# Editing a nanobody against acetolactate synthase 2 small subunit

Target, acetolactate synthase 2 small subunit from a Gammaproteobacteria bacterium: MMHTFNIITLNQPAVVERLLRVVRHRSFAIHSLTVNAKDEQLTIELSVVGERPVEPLFNQIQKLYDVTNIGVTSSPPTSRIDS

Starting nanobody (numbered sequentially, not by an antibody scheme): EVQLVESGGGLVQPGGSLRLSCAASGRDIILQVMAWFRQAPGQEREFVAGITYFGGKTLYADSVRGRFTNSRDNSKNTLYLQMNSLRAEDTAVYYCAASLWLPRTGGRLPSTYDYWGQGTLVTVSS

In silico complex, binder last:
Amino acid sequence: MMHTFNIITLNQPAVVERLLRVVRHRSFAIHSLTVNAKDEQLTIELSVVGERPVEPLFNQIQKLYDVTNIGVTSSPPTSRIDS
Amino acid sequence: EVQLVESGGGLVQPGGSLRLSCAASGRDIILQVMAWFRQAPGQEREFVAGITYFGGKTLYADSVRGRFTNSRDNSKNTLYLQMNSLRAEDTAVYYCAASLWLPRTGGRLPSTYDYWGQGTLVTVSS
Repeated sequence: MMHTFNIITLNQPAVVERLLRVVRHRSFAIHSLTVNAKDEQLTIELSVVGERPVEPLFNQIQKLYDVTNIGVTSSPPTSRIDS
Repeated sequence: EVQLVESGGGLVQPGGSLRLSCAASGRDIILQVMAWFRQAPGQEREFVAGITYFGGKTLYADSVRGRFTNSRDNSKNTLYLQMNSLRAEDTAVYYCAASLWLPRTGGRLPSTYDYWGQGTLVTVSS
């Protein structure tokens, strides 16, 4: 199952480090990460893969310092990938 | 693009019940928060009830707590409002609202929500 998070944070250097640490702690694998600075905020798109429920990861990211908005889209792996 | 369509409004007697529905269009979309607002003539939009996608956590305006039940079916992207013990003061156009984002605060504010339905009229009169 792939989960794509869209996250808005205050522009703080350690935010990305803490985010990645949370992902690893929850046993998800990182598929992709895009971080763009805009004004005083970071816009983050993070895709992860894992079989565990996404809700605990979502909640832990939501609680990180400086996270002001969070959304997630979940999709099953495509049939071409599952083969 | 998310589209919200309300239904279930109508005329009902005081003390009666109605059930509103709001169908959200869109594939593979998680609407992190969905809410009902209402607007009586000459009034600003008033928060009625909200519910989160994860955990189904509900929040109600004090004026409706105990009488209205907010719920959602995540598999159908549908929001419901069961309205019981209706009063004349509940007469309003009821709007469904949604956001792809779960903000840290502000779930009661109209500005939190990017998607809005067209509204469904509820009239409570004898």

All structures and binding effects here are computed predictions, and none is measured.

## Mutant 1

Problem: The binder's Phe54, in CDR2, rests against target Val54, Glu55, Phe58 and Val72. What does F54L do?

Solution: It is predicted to be harmful, and no reliable binding pose emerges. Leucine is hydrophobic too, but probably cannot cover this patch as a flat ring does. The starting design remains the baseline.

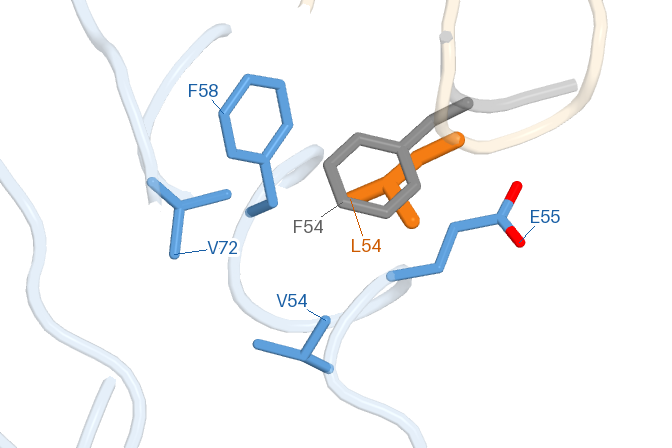
F54L beside target Val54, Glu55, Phe58 and Val72, with the old side chain gray, the new one orange and target residues blue. Only one of the repeated predictions is pictured each time, with dashes for its possible hydrogen bonds; only those that persist from model to model count as bonds in the text.

## Mutant 2

Problem: In CDR3, Leu102 touches target Phe58 and pairs backbones with Ile70, while Arg104 hydrogen-bonds to the target backbone at Leu64, Val67 and Thr68. How does F54R+L102F+R104Y fare?

Solution: It underperforms in silico, with no dependable pose. Three interface residues change together, so none can be singled out.

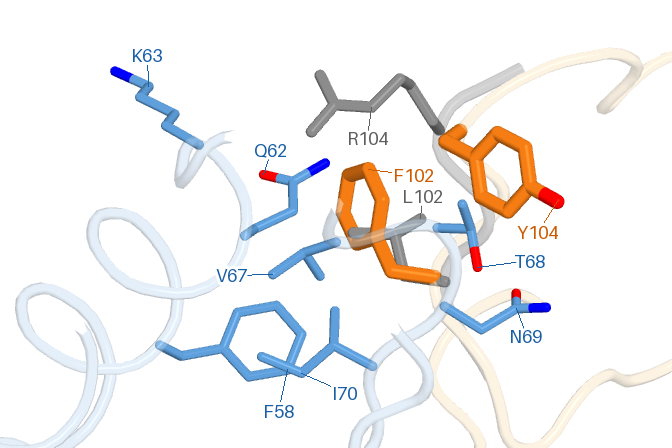
L102F and R104Y overlaid on the baseline pose, near target Phe58, Val67, Thr68 and Ile70.

## Mutant 3

Problem: In CDR1, Asp28 grazes target Thr73 and Ser74, and Ile30 leans on target Val72. What follows from D28L+I30D+F54Y?

Solution: The modelled interface deteriorates and its placement becomes uncertain. A charge beside target Val72 or a hydroxyl on the binder's ring could each be responsible.

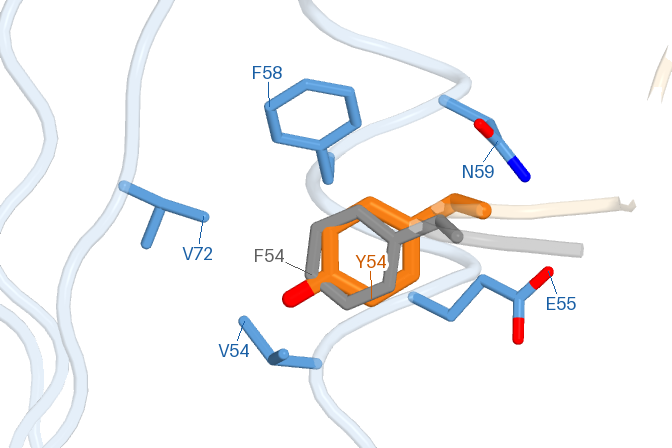
F54Y near target Val54, Glu55, Phe58 and Val72.

## Mutant 4

Problem: Gln32 in CDR1 lies against target Phe58 and Gly71. What is the effect of Q32L?

Solution: The edit is predicted to be deleterious, leaving no credible pose. Glutamine's polar amide may suit the neighboring target backbone better than a branched hydrocarbon does.

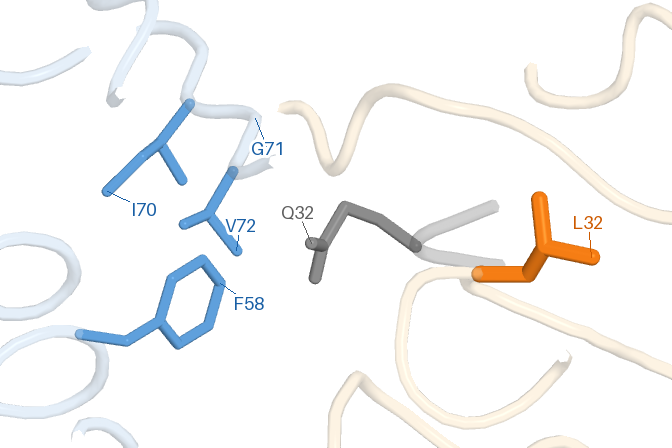
Q32L near target Phe58, Gly71 and Val72.

## Mutant 5

Problem: Binder Ile30 and Phe54 share target Val72, and Phe54 and Leu102 share target Phe58. How does I30L+F54D+L102M compare?

Solution: This mutant underperforms in silico and finds no settled pose. Aspartate is a plausible cause, bringing negative charge to a hydrophobic patch beside target Glu55, though it is not tested alone.

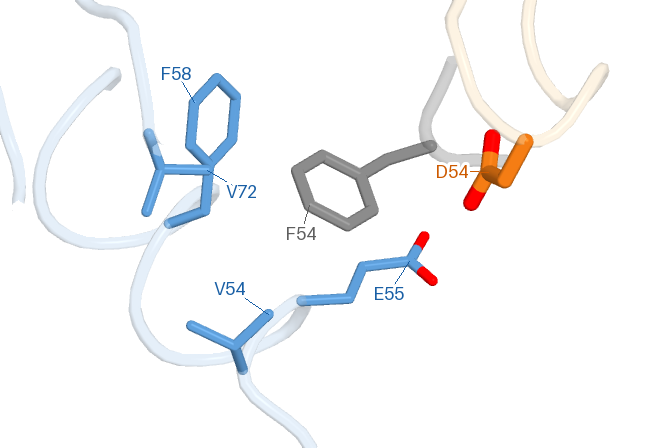
F54D overlaid on the baseline pose, near target Val54, Glu55 and Phe58.

## Mutant 6

Problem: Binder Asp28 and Pro103 only brush the target, the latter at Thr68 and Asn69, while Phe54 packs broadly. What does D28Y+F54V+P103L do?

Solution: The combination is predicted to be harmful, without a trustworthy pose. Valine may underfill the ring's space, and losing proline may loosen CDR3.

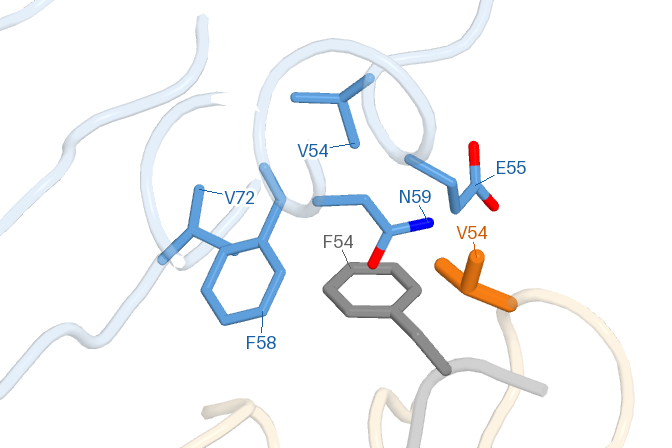
F54V near target Val54, Glu55, Phe58 and Val72.

## Mutant 7

Problem: Leu100 in CDR3 makes only glancing contact with target Ile70 and Gly71. What happens with L100Y?

Solution: The modelled interface improves greatly, and this mutant becomes the baseline. Tyr100 packs against target Asn6, Gly71 and Val72, hydrogen-bonding to Asn6 and to the backbone of the other two, although binder Gln32 loses touch with Gly71. A long ring with a polar tip probably suits this partly polar strand surface, which leucine hardly reached.

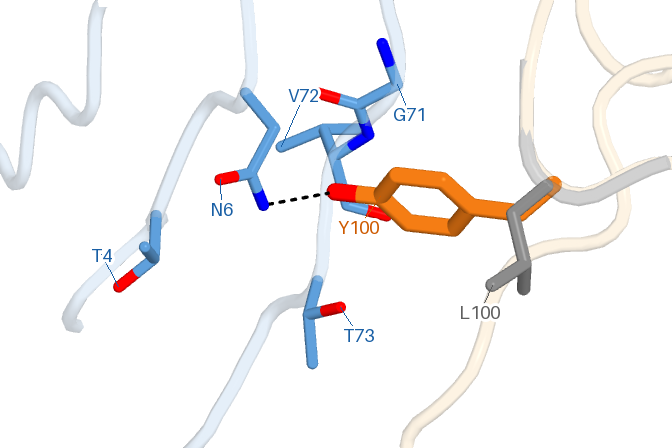
L100Y near target Asn6, Gly71 and Val72.

## Mutant 8

Problem: Binder Arg104 now hydrogen-bonds to the target backbone at Gln62, Leu64, Tyr65, Val67 and Thr68. Asp28 skims target Thr73, and Phe54 keeps its patch. How does D28Q+F54P+R104Q fare?

Solution: It underperforms badly in silico, with no reliable pose. Losing the ring, arginine's hydrogen-bond donors or both could account for this.

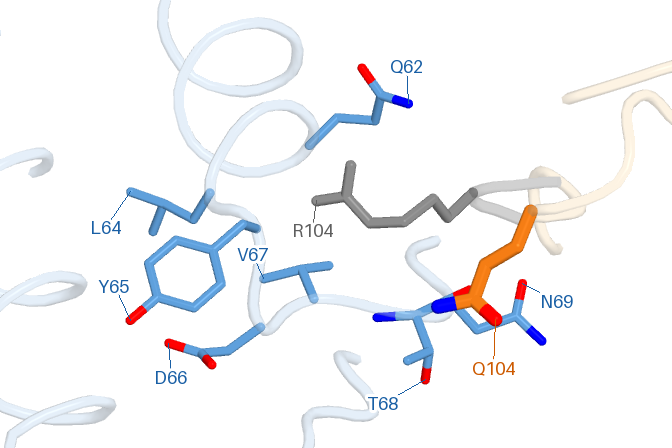
R104Q overlaid on the baseline pose, near target Gln62, Leu64, Tyr65 and Val67.

## Mutant 9

Problem: In this baseline, binder Ile30 only grazes target Val72 and Ser74. What does I30T do?

Solution: It is predicted to be strongly deleterious. Thr30 lightly touches target Val72 and Thr73, and binder Gln32 gains contact with Gly71 and a hydrogen bond to the Val72 backbone. Binder Tyr100, however, loses target Asn6 entirely, along with its bond to Gly71. The cost may lie in this rearrangement, since position 30's own contacts explain little.

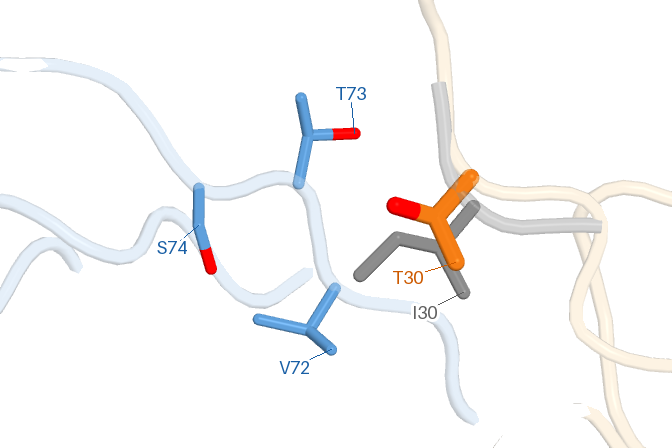
I30T near target Val72, Thr73 and Ser74.

## Mutant 10

Problem: Binder Gln32 and Phe54 both touch target Phe58, and Tyr100 spans target Asn6, Gly71 and Val72. What follows from Q32D+F54Y+Y100D?

Solution: The modelled interface deteriorates sharply, and the pose is uncertain. Two short carboxylates would likely pack poorly and be costly to bury, but the edits' effects cannot be separated.

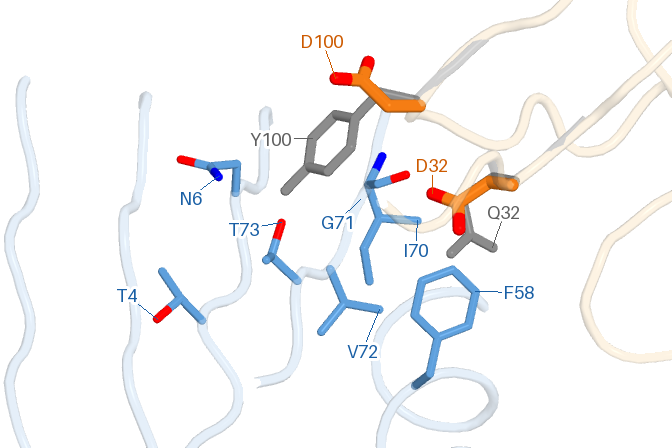
Q32D and Y100D overlaid on the baseline pose, near target Asn6, Phe58, Gly71 and Val72.

## Mutant 11

Problem: Binder Gln32 rests on target Phe58. What is the effect of Q32A?

Solution: The edit is predicted to be very harmful, with no convincing pose. Since leucine also loses ground here, the site seems to need both glutamine's reach and its polarity.

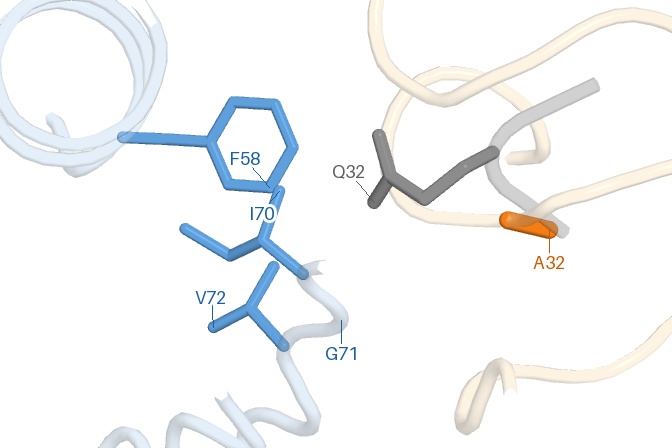
Q32A near target Phe58, Gly71 and Val72.

## Mutant 12

Problem: Next to binder Phe54, the Gly55 backbone hydrogen-bonds to target Glu55. Binder Leu102 touches target Phe58, Gln62 and Ile70. How does F54N+G55K+L102M compare?

Solution: It underperforms by a wide margin in silico and lacks a dependable pose. Any attraction between lysine and target Glu55 may be outweighed by losing the ring or glycine's flexibility.

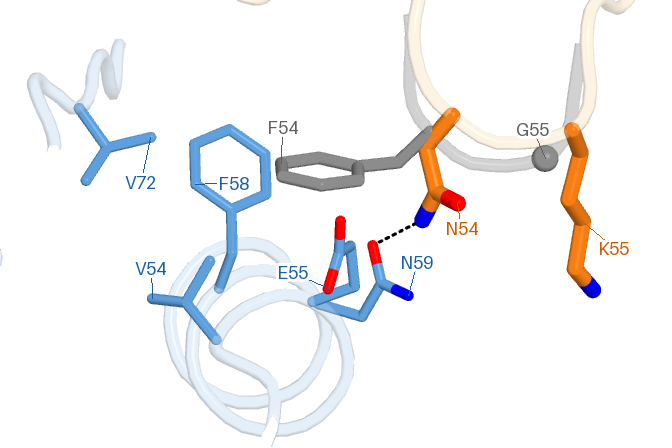
F54N and G55K near target Val54, Glu55 and Phe58.

## Mutant 13

Problem: Binder Arg104 hydrogen-bonds along the target loop and packs against Tyr65 and Thr68. What does R104E do?

Solution: It is predicted to be highly deleterious, and no credible pose remains. Glutamate's side chain cannot donate hydrogen bonds to backbone carbonyls, and may be repelled by nearby target Asp66.

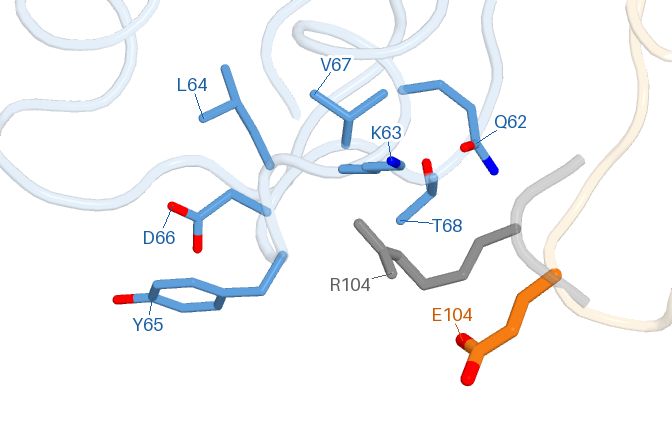
R104E overlaid on the baseline pose, near target Leu64, Tyr65, Asp66 and Val67.

## Mutant 14

Problem: Binder Ile30 sits loosely by target Val72 and Ser74. What happens with I30N?

Solution: The modelled interface deteriorates severely, with no settled pose. Such light contacts do not explain the loss, though isoleucine might help shape CDR1.

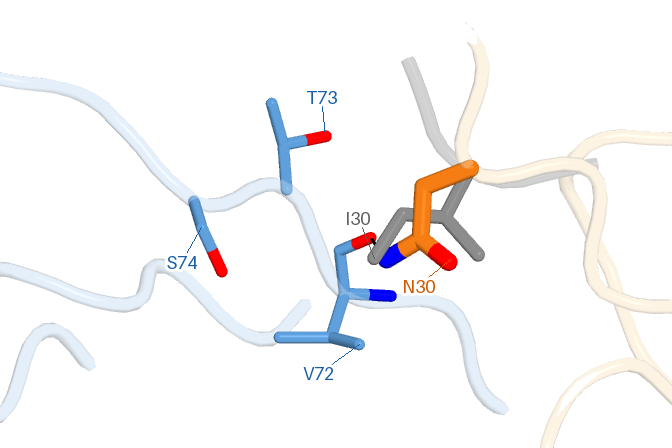
I30N near target Val72, Thr73 and Ser74.

## Mutant 15

Problem: In CDR3, Trp101 covers target Asn6, Ile8, Asn69 and Ile70, while Thr105 has no lasting target contact. Binder Asp28 skims target Thr73. How does D28M+W101L+T105E fare?

Solution: It outperforms in silico, and all three edits join the baseline. Leu101 keeps the tryptophan's partners except Ile8, Met28 still skims Thr73, and Glu105 makes no steady contact. Binder Gln32 gains packing on target Gly71 and a hydrogen bond to the Val72 backbone.

Binder Gly55 loses its bond to target Glu55, and Tyr100 its bonds to target Asn6 and Gly71, so those bonds appear dispensable. Unlike in mutant 9, Tyr100 still packs against Asn6. A smaller residue at 101 may let the loops settle differently, but no single edit can take the credit.

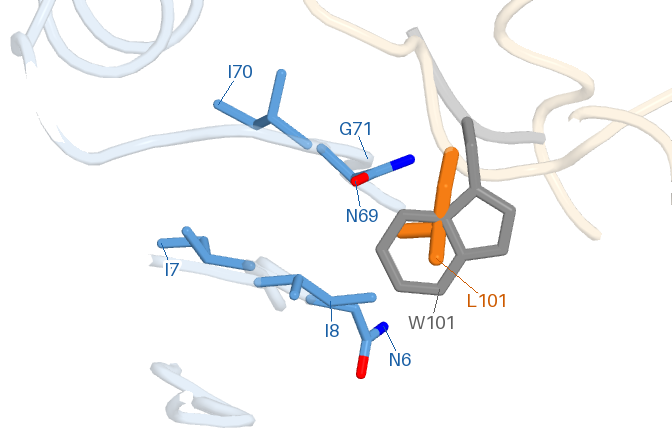
W101L near target Asn6, Ile8, Asn69 and Ile70.

## Mutant 16

Problem: Binder Arg104 hydrogen-bonds to the target backbone at Leu64, Tyr65 and Val67, and both packs and pairs backbones with Thr68. What does R104L do?

Solution: The edit is predicted to be harmful. Leu104 keeps both Thr68 interactions but loses the bonds to the loop, suggesting that arginine's guanidinium tip matters.

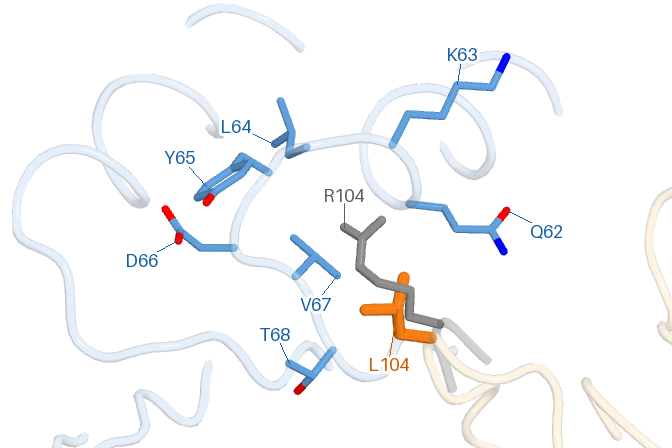
R104L near target Leu64, Tyr65, Val67 and Thr68.

## Mutant 17

Problem: Binder Ile30 now brushes target Val72 and Thr73. What does I30T do in this baseline?

Solution: It is predicted to be beneficial and is kept. The Thr30 backbone hydrogen-bonds to target Thr73, perhaps because a smaller side chain lets CDR1 approach. The same edit is strongly deleterious in silico in mutant 9, so its value apparently depends on the edits from mutant 15.

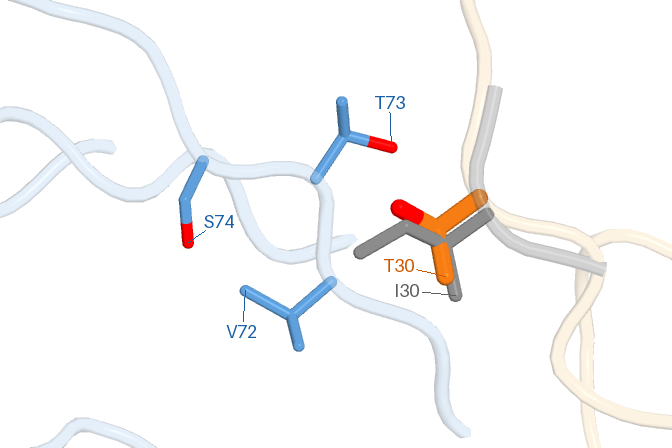
I30T near target Val72, Thr73 and Ser74.

## What the target wants

The best design carries D28M+I30T+L100Y+W101L+T105E. It far outperforms the starting nanobody in silico, and its interface is modelled with confidence.

Final sequence: EVQLVESGGGLVQPGGSLRLSCAASGRMITLQVMAWFRQAPGQEREFVAGITYFGGKTLYADSVRGRFTNSRDNSKNTLYLQMNSLRAEDTAVYYCAASYLLPREGGRLPSTYDYWGQGTLVTVSS

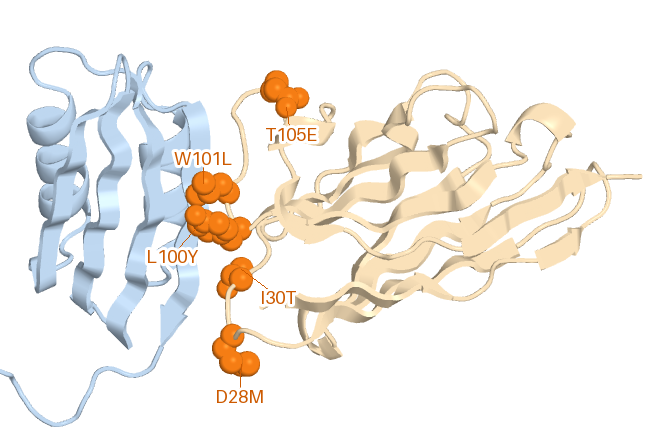
The final complex, with the target pale blue, the binder pale orange and side chains that differ from the start as orange spheres.

The predictions favor phenylalanine at binder position 54, over target Val54, Glu55, Phe58 and Val72. Every mutant replacing it underperforms, although only leucine is tested alone. Gln32 supplies a long polar side chain that touches target Phe58 and Gly71 and bonds to the Val72 backbone.

In CDR3, they favor tyrosine at 100, the largest predicted gain, whose lasting contact is packing against target Asn6. Leucine suffices at 101, against target Asn6, Asn69 and Ile70. Leu102, replaced only in combinations, touches target Phe58 and pairs backbones with Ile70. Position 104 favors arginine, which pairs backbones with target Thr68 and donates hydrogen bonds to the loop at Leu64, Tyr65 and Val67.

The predictions argue against losing the ring at 54, leucine or alanine at 32, and an acidic or purely hydrophobic side chain at 104. At position 30, they disfavor asparagine in the one setting tried and favor threonine only alongside D28M+W101L+T105E.